Q: The target is a host cell attachment protein from Alphaproteobacteria: MILNNDTLVAITDGENLRLFQSKGHQPHIDLVEIEDPILEIAHAGSGGRHRSSTANPDESRLREDDFAGSVAAYLNEKAHQKDCAHILVIADPRTLGELRRHYQPPLNAKLVGEIAKDFIKHSMMSIKSAIQTA

The starting design is a 76-residue minibinder: GPPTEADLAAYDALLGQFEAEYARVKAEGRNPDLARLYRLHVWLLKRYKRKMRGNARRLRKVQRVFRARLRRLRRQ

Predicted structure:
């Protein structure tokens, strides 16, 4: 995959978020890390618990889904901003599935791709390589 | 710069207020969505304390935002 300049790259699992802004063009693409944002809470009355098919979901799974909802809310907000033109999302398949449930049309329009793999603990070089080969 | 002891005490007091609200709403058992919201705020405050432990300015911003949220949640 070839990234445009100024692409927002979001990498998440059910507990962590890493954000980067891409700079330059191939072969000189850099990723500049953005500080962790203060996430909005995705909802109070949306009833996110009923989206799970698990009869007795454990506390950590419920928290992971709530966190993913808050990450998606942040991305939806960024997608409304004029200075954010392109968004790439990288997450393990389960987290990505939960994120997708919250995508609004402005985010869908700016989403340049998704990588369904957990890269949260990976180096910048490994992340760049994964994007290039995607 | 790093937070002072007073900065951390104020942060921990706010965390304690969210924990108390979570315990109260959970014990009442009448509003599981509100209990879940309090639990998420407790978890986020703990996460931000860990992630921003060297940055007093950012921790104070978290406090301002979460204090406002606490006031709104208590009105429910």
């Amino acid at each position: 995959m070839i990234l445009n300049n100024d692409t927002l790259v979001a990498i998440t699992d059910g507990e962590n978020l890493r954000l980067f802004q891409s700079k330059g063009h191939q072969p000189h693409i850099d990723l500049v890390e953005i500080e962790d944002p203060i996430l909005e809470i995705a909802h109070a009355g949306s009833g996110g618990r009923h989206r799970s098919s698990t009869a007795n979901p454990d506390e950590s799974r419920l928290r992971e889904d709530d966190f993913a909802g808050s990450v998606a809310a942040y991305l939806n907000e960024k997608a409304h901003q004029k200075d954010c033109a392109h968004i790439l999302v990288i997450a393990d398949p389960r987290t990505l599935g939960e994120l997708r449930r919250h995508y609004q049309p402005p985010l869908n329009a700016k989403l340049v791709g998704e990588i369904a793999k957990d890269f949260i603990k990976h180096s910048m070089m490994s992340i760049k390589s994964a994007i290039q080969t995607a | 710069g790093p937070p002072t002891e007073a900065d951390l005490a104020a942060y921990d007091a706010l965390l304690g207020q969210f924990e108390a609200e979570y315990a109260r709403v959970k014990a009442e058992g009448r509003n599981p969505d509100l209990a879940r919201l309090y639990r998420l705020h407790v978890w986020l405050l703990k996460r931000y304390k860990r992630k921003m432990r060297g940055n007093a300015r950012r921790l104070r911003k978290v406090q301002r935002v979460f204090r406002a949220r606490l006031r709104r949640l208590r009105r429910q």

Where do they meet?

A: The binder's second and third helices lie against a target loop running from E35 through A44, the region around E15, and a target helix bearing E59, R63, D66 and F67. The site mixes acidic and hydrophobic side chains. All structures and binding outcomes here are predictions, with no experiment behind them.

Q: Binder Y48 rests against target P37 and I38 and hydrogen-bonds to the backbone of P37 and L39. What does Y48→L do?

A: Computed binding goes down. Leucine makes no lasting contact with the target, and the salt bridge to target D36 passes from binder R47 to K51. Leucine probably lacks the reach for this loop, and it has no hydroxyl to offer the backbone.

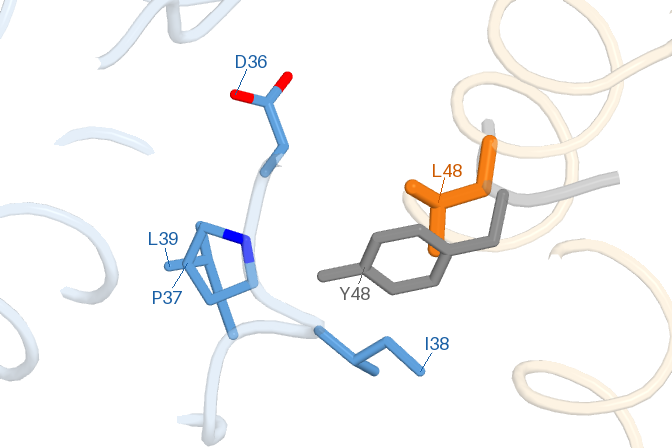
Y48→L near target D36, P37, I38 and L39, with the old side chain gray, the new one orange and target residues blue. The close-ups each come from a single predicted structure, whose polar contacts are dashed; some don't hold up in repeat predictions, and the text doesn't count them.

Q: Binder R69 forms a salt bridge with target E40 and a hydrogen bond to the L39 backbone. How does R69→K fare?

A: It lowers computed binding. Lysine loses both interactions and only grazes target I41. Positive charge alone seems insufficient: arginine's longer, forked side chain can engage an acid and a backbone together.

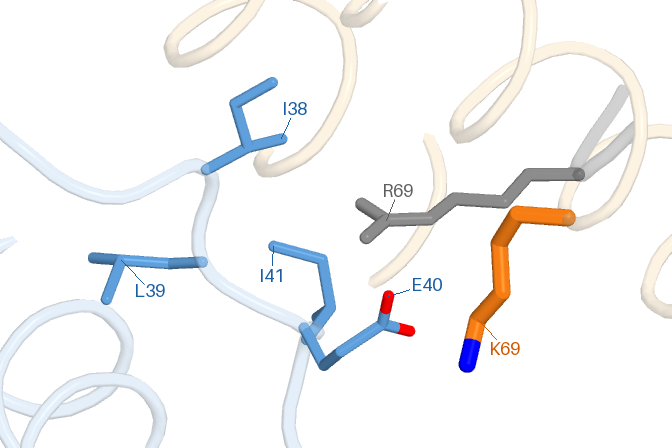
R69→K beside target I38, L39, E40 and I41.

Q: Back at the tyrosine against target P37, I38 and L39, what about Y48→H?

A: Computed binding falls. Histidine touches I38 and L39 and keeps the L39 backbone bond, but misses P37. Binder V65 also loses I38, and R69 its backbone bond. Tyrosine's long ring and hydroxyl apparently span this loop better than either replacement.

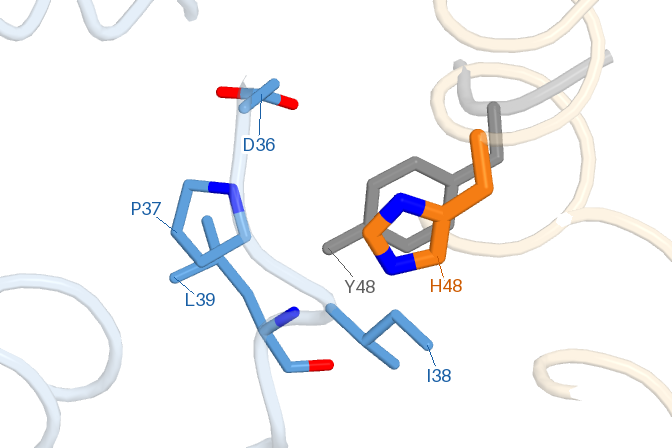
Y48→H beside target D36, P37, I38 and L39.

Q: R53 sits in a binder loop, without persistent target contact. What happens with R53→P?

A: Computed binding drops sharply, and the design has no reliable placement on the target. Contacts do not explain this. Proline restricts the backbone and might distort the connection between the interface helices.

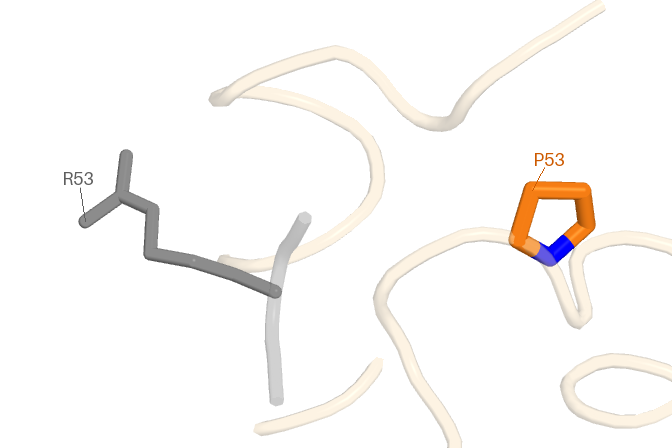
R53→P overlaid on the earlier design's pose, with no target residue near enough to draw.

Q: V62, on the binder's third helix, leans on target I38. And V62→E?

A: Computed binding goes far down, leaving no dependable bound arrangement. The likely cost is pressing a charge against hydrophobic I38, in an already acidic loop.

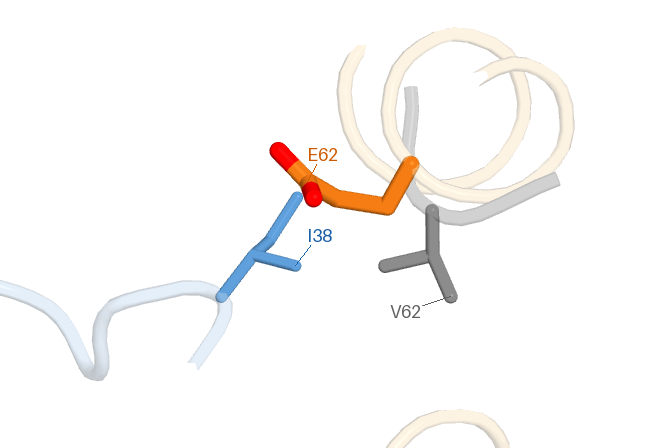
V62→E overlaid on the earlier design's pose, beside target I38.

Q: Binder R39, on the second helix, makes salt bridges with target E59 and D66. What follows from R39→E?

A: Computed binding stays about level, so the start remains the working design. The bridges disappear, and glutamate sits near the like-charged E59. That tolerance suggests the bridges bring little net benefit.

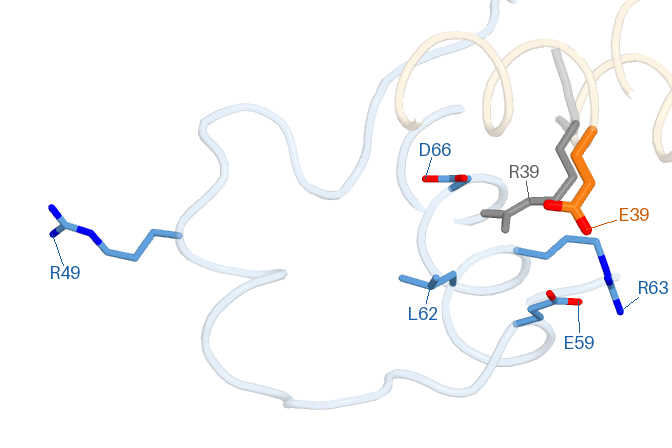
R39→E among target R49, E59, L62, R63 and D66.

Q: Binder W43 lies against target E15, R63 and F67. What does W43→H give?

A: Computed binding goes up, and this becomes the working design. Histidine keeps those neighbors and adds a hydrogen bond to the E15 backbone. Binder L40 now reaches F67, while R47 shifts its backbone bond from target E15 to L17. A smaller, polar ring seems to suit this partly polar spot.

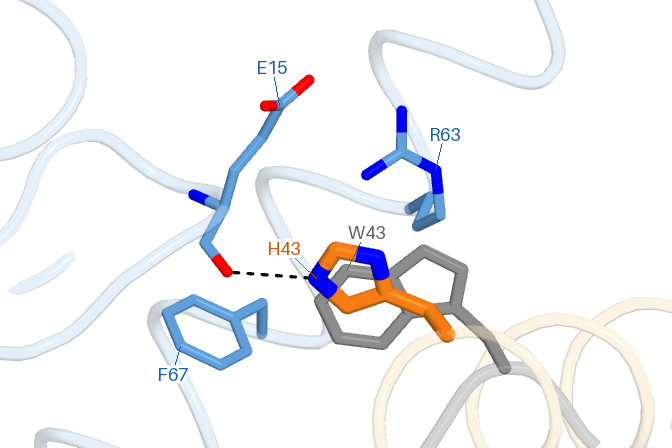
W43→H with target E15, R63 and F67.

Q: Returning to the valine against target I38, how does V62→S compare?

A: Computed binding is lower. Serine hardly reaches I38, and although binder F66 gains contact with it and K51 bridges to target D36, they do not compensate. Together with glutamate, this suggests position 62 needs a nonpolar side chain.

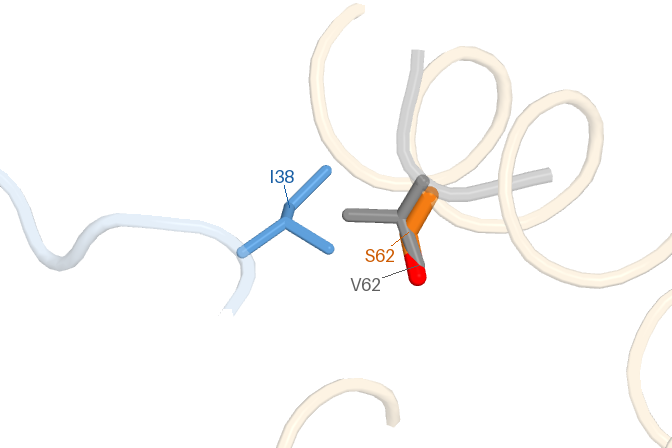
V62→S next to target I38.

Q: Binder H43 now touches target E15, R63 and F67 and bonds to the E15 backbone. What about H43→R?

A: That takes computed binding down. Of those partners, arginine keeps only R63, whose positive charge probably repels it. Binder L40 also loses target F67, Y48 its packing with P37, and K51 its packing with D36.

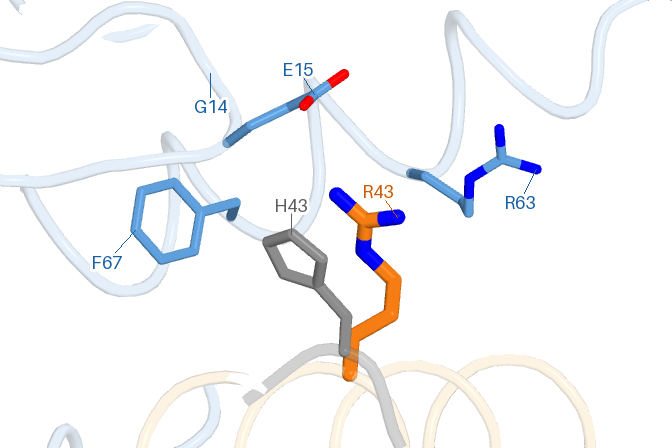
H43→R with target G14, E15, R63 and F67.

Q: Binder R47 pairs with target D36, bonds to the L17 backbone and touches F67. What is the effect of R47→L?

A: Computed binding rises greatly, and the substitution joins H43 in the working design. Leucine nestles against target N16 and F67, while binder K51 takes up the D36 salt bridge and hydrogen-bonds to N16. The gain plausibly comes from a division of labor, with leucine covering the aromatic ring and lysine serving the polar groups.

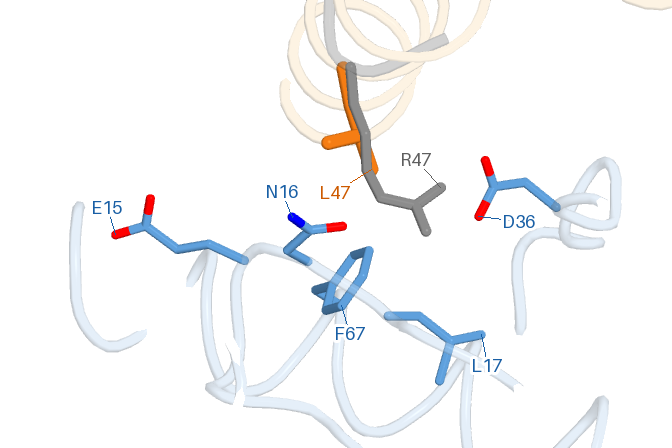
R47→L among target E15, N16, L17, D36 and F67.

Q: With L47 in place, H43→L replaces the ring that meets target E15, R63 and F67. The result?

A: A steep fall in computed binding, with no trustworthy model of the complex. Leucine cannot make the backbone hydrogen bond, and its branched shape may fit poorly where a flat ring sits.

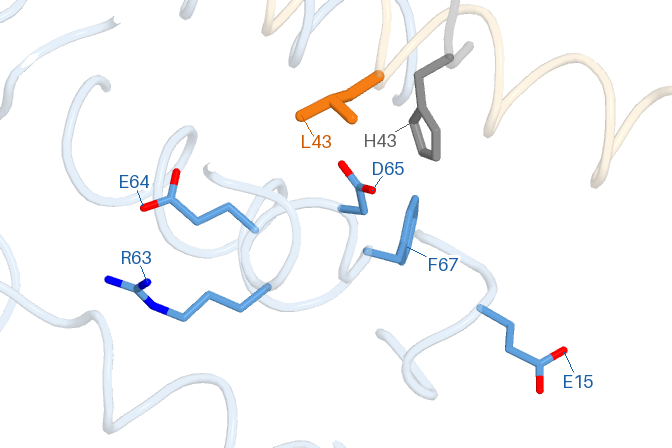
H43→L near target E15, R63, E64, D65 and F67.

Q: And H43→N, at that same position against the target's E15 backbone?

A: Computed binding goes down heavily. Asparagine touches only target R63, while binder L40 loses F67 and L47 loses N16. Being able to hydrogen-bond is evidently not enough; asparagine may be too small to span the site.

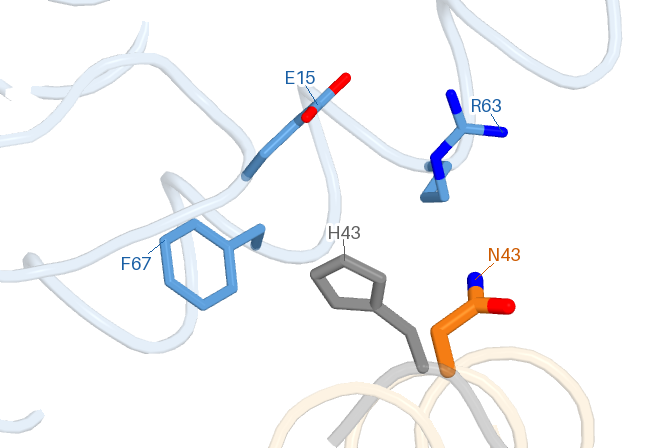
H43→N with target E15, R63 and F67.

Q: What if the histidine between target E15, R63 and F67 becomes lysine, H43→K?

A: Computed binding plunges, and no convincing bound position emerges. Like arginine, lysine would bring positive charge toward R63, and it offers no ring to lay against F67. Either could contribute.

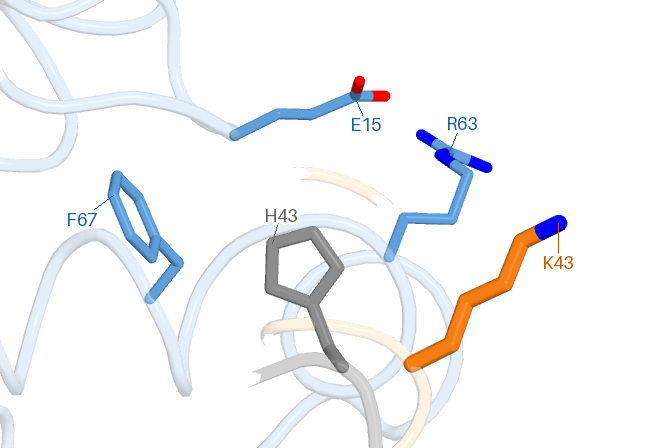
H43→K with target E15, R63 and F67.

Q: Binder K51 hydrogen-bonds to target N16 and lies against D36 in a salt bridge. How does K51→I do?

A: Computed binding is far lower, and the binder's placement becomes uncertain. Isoleucine can make neither polar interaction. With leucine at 47, this probably leaves D36 without a charged partner.

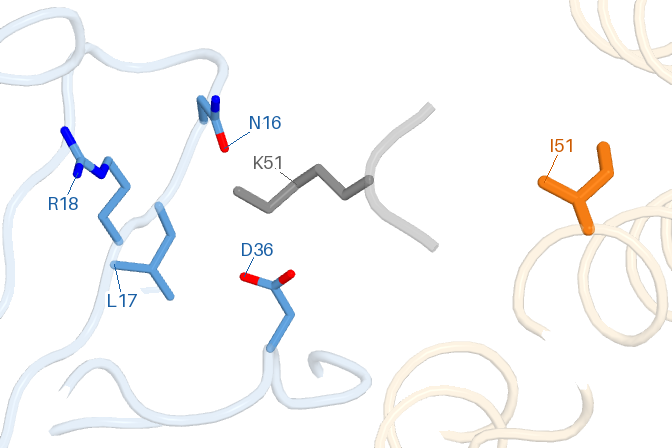
K51→I overlaid on the earlier design's pose, near target N16, L17, R18 and D36.

Q: V65, on the binder's third helix, also touches target I38. What does V65→L change?

A: Computed binding is essentially unchanged, and the working design keeps valine. Leucine meets the same I38, so there seems to be room for a larger hydrophobic group but no reward for it.

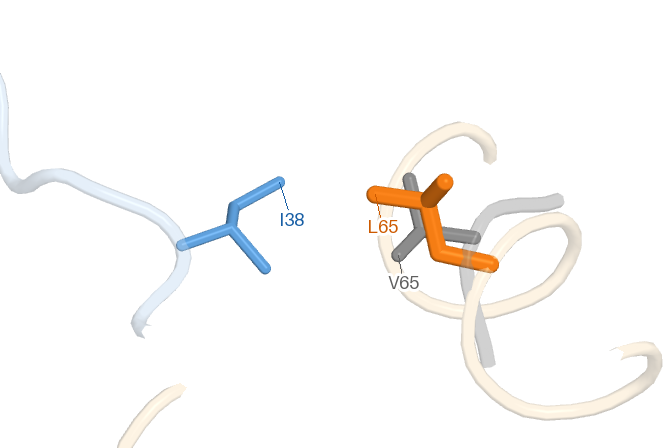
V65→L next to target I38.

Q: Y22, on the binder's first helix, just brushes target E59. What about Y22→K?

A: Computed binding holds roughly steady, and tyrosine stays. Lysine finds no stable partner despite the nearby acid, presumably remaining mobile in solvent at the interface's edge.

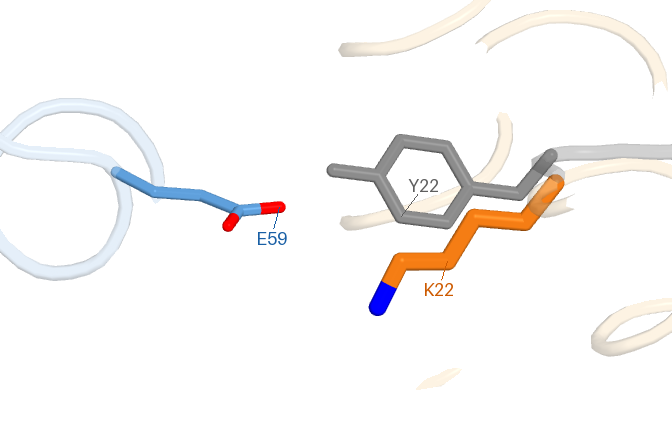
Y22→K near target E59.

Q: In the working design, binder R39 lies against target R63 and forms a salt bridge with D66. How does R39→A turn out?

A: Computed binding goes up, and alanine is kept. It makes only glancing contact with R63, so new contacts do not explain the gain. Removing a long, charged side chain may ease crowding or repulsion near R63, without putting an acid beside E59 as glutamate does.

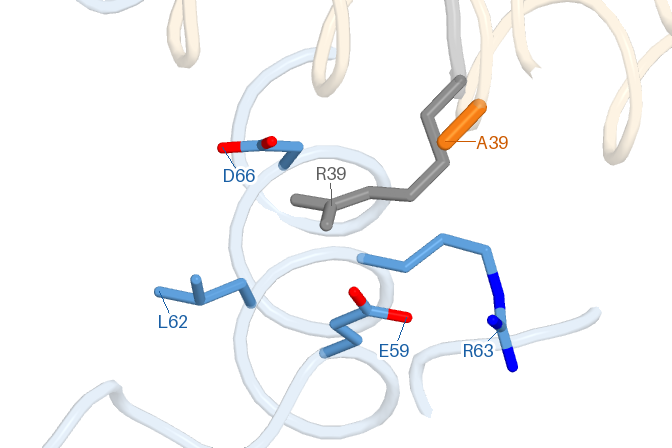
R39→A among target E59, L62, R63 and D66.

Q: Which design ranks highest overall?

A: The one combining R39→A, W43→H and R47→L, whose computed binding is far above that of the start. Its sequence is: GPPTEADLAAYDALLGQFEAEYARVKAEGRNPDLARLYALHVHLLKLYKRKMRGNARRLRKVQRVFRARLRRLRRQ

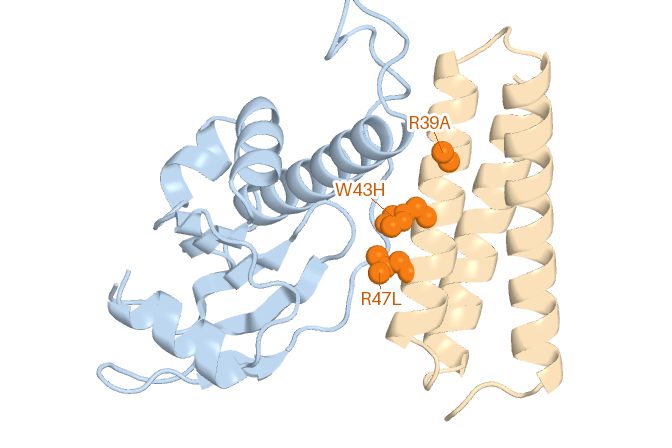
The whole final complex, with the target pale blue, the binder pale orange and side chains that differ from the start as orange spheres.

Q: What does this target want from a binder?

A: The predictions favor a hydrophobic center with well-placed polar groups around it. Binder L40, L44 and L47 cover target F67, with L40 and L44 also meeting I41, while V62 and V65 hold I38. Position 65 accepts leucine too.

The target's exposed backbone is best served by histidine at binder 43, tyrosine at 48 and arginine at 69, which also pairs with target E40. Each outranks every alternative examined there. Alongside L47, lysine at 51 is favored for target N16 and D36, and position 39 does best with a small, neutral alanine, even at the cost of a salt bridge.

The predictions disfavor charged or polar residues at 62, positive or ringless side chains at 43, shorter ones at 48 and 69, a hydrophobic replacement for K51, and proline at loop position 53. Acidic as this site is, positive charge appears to help only where it has a well-placed partner.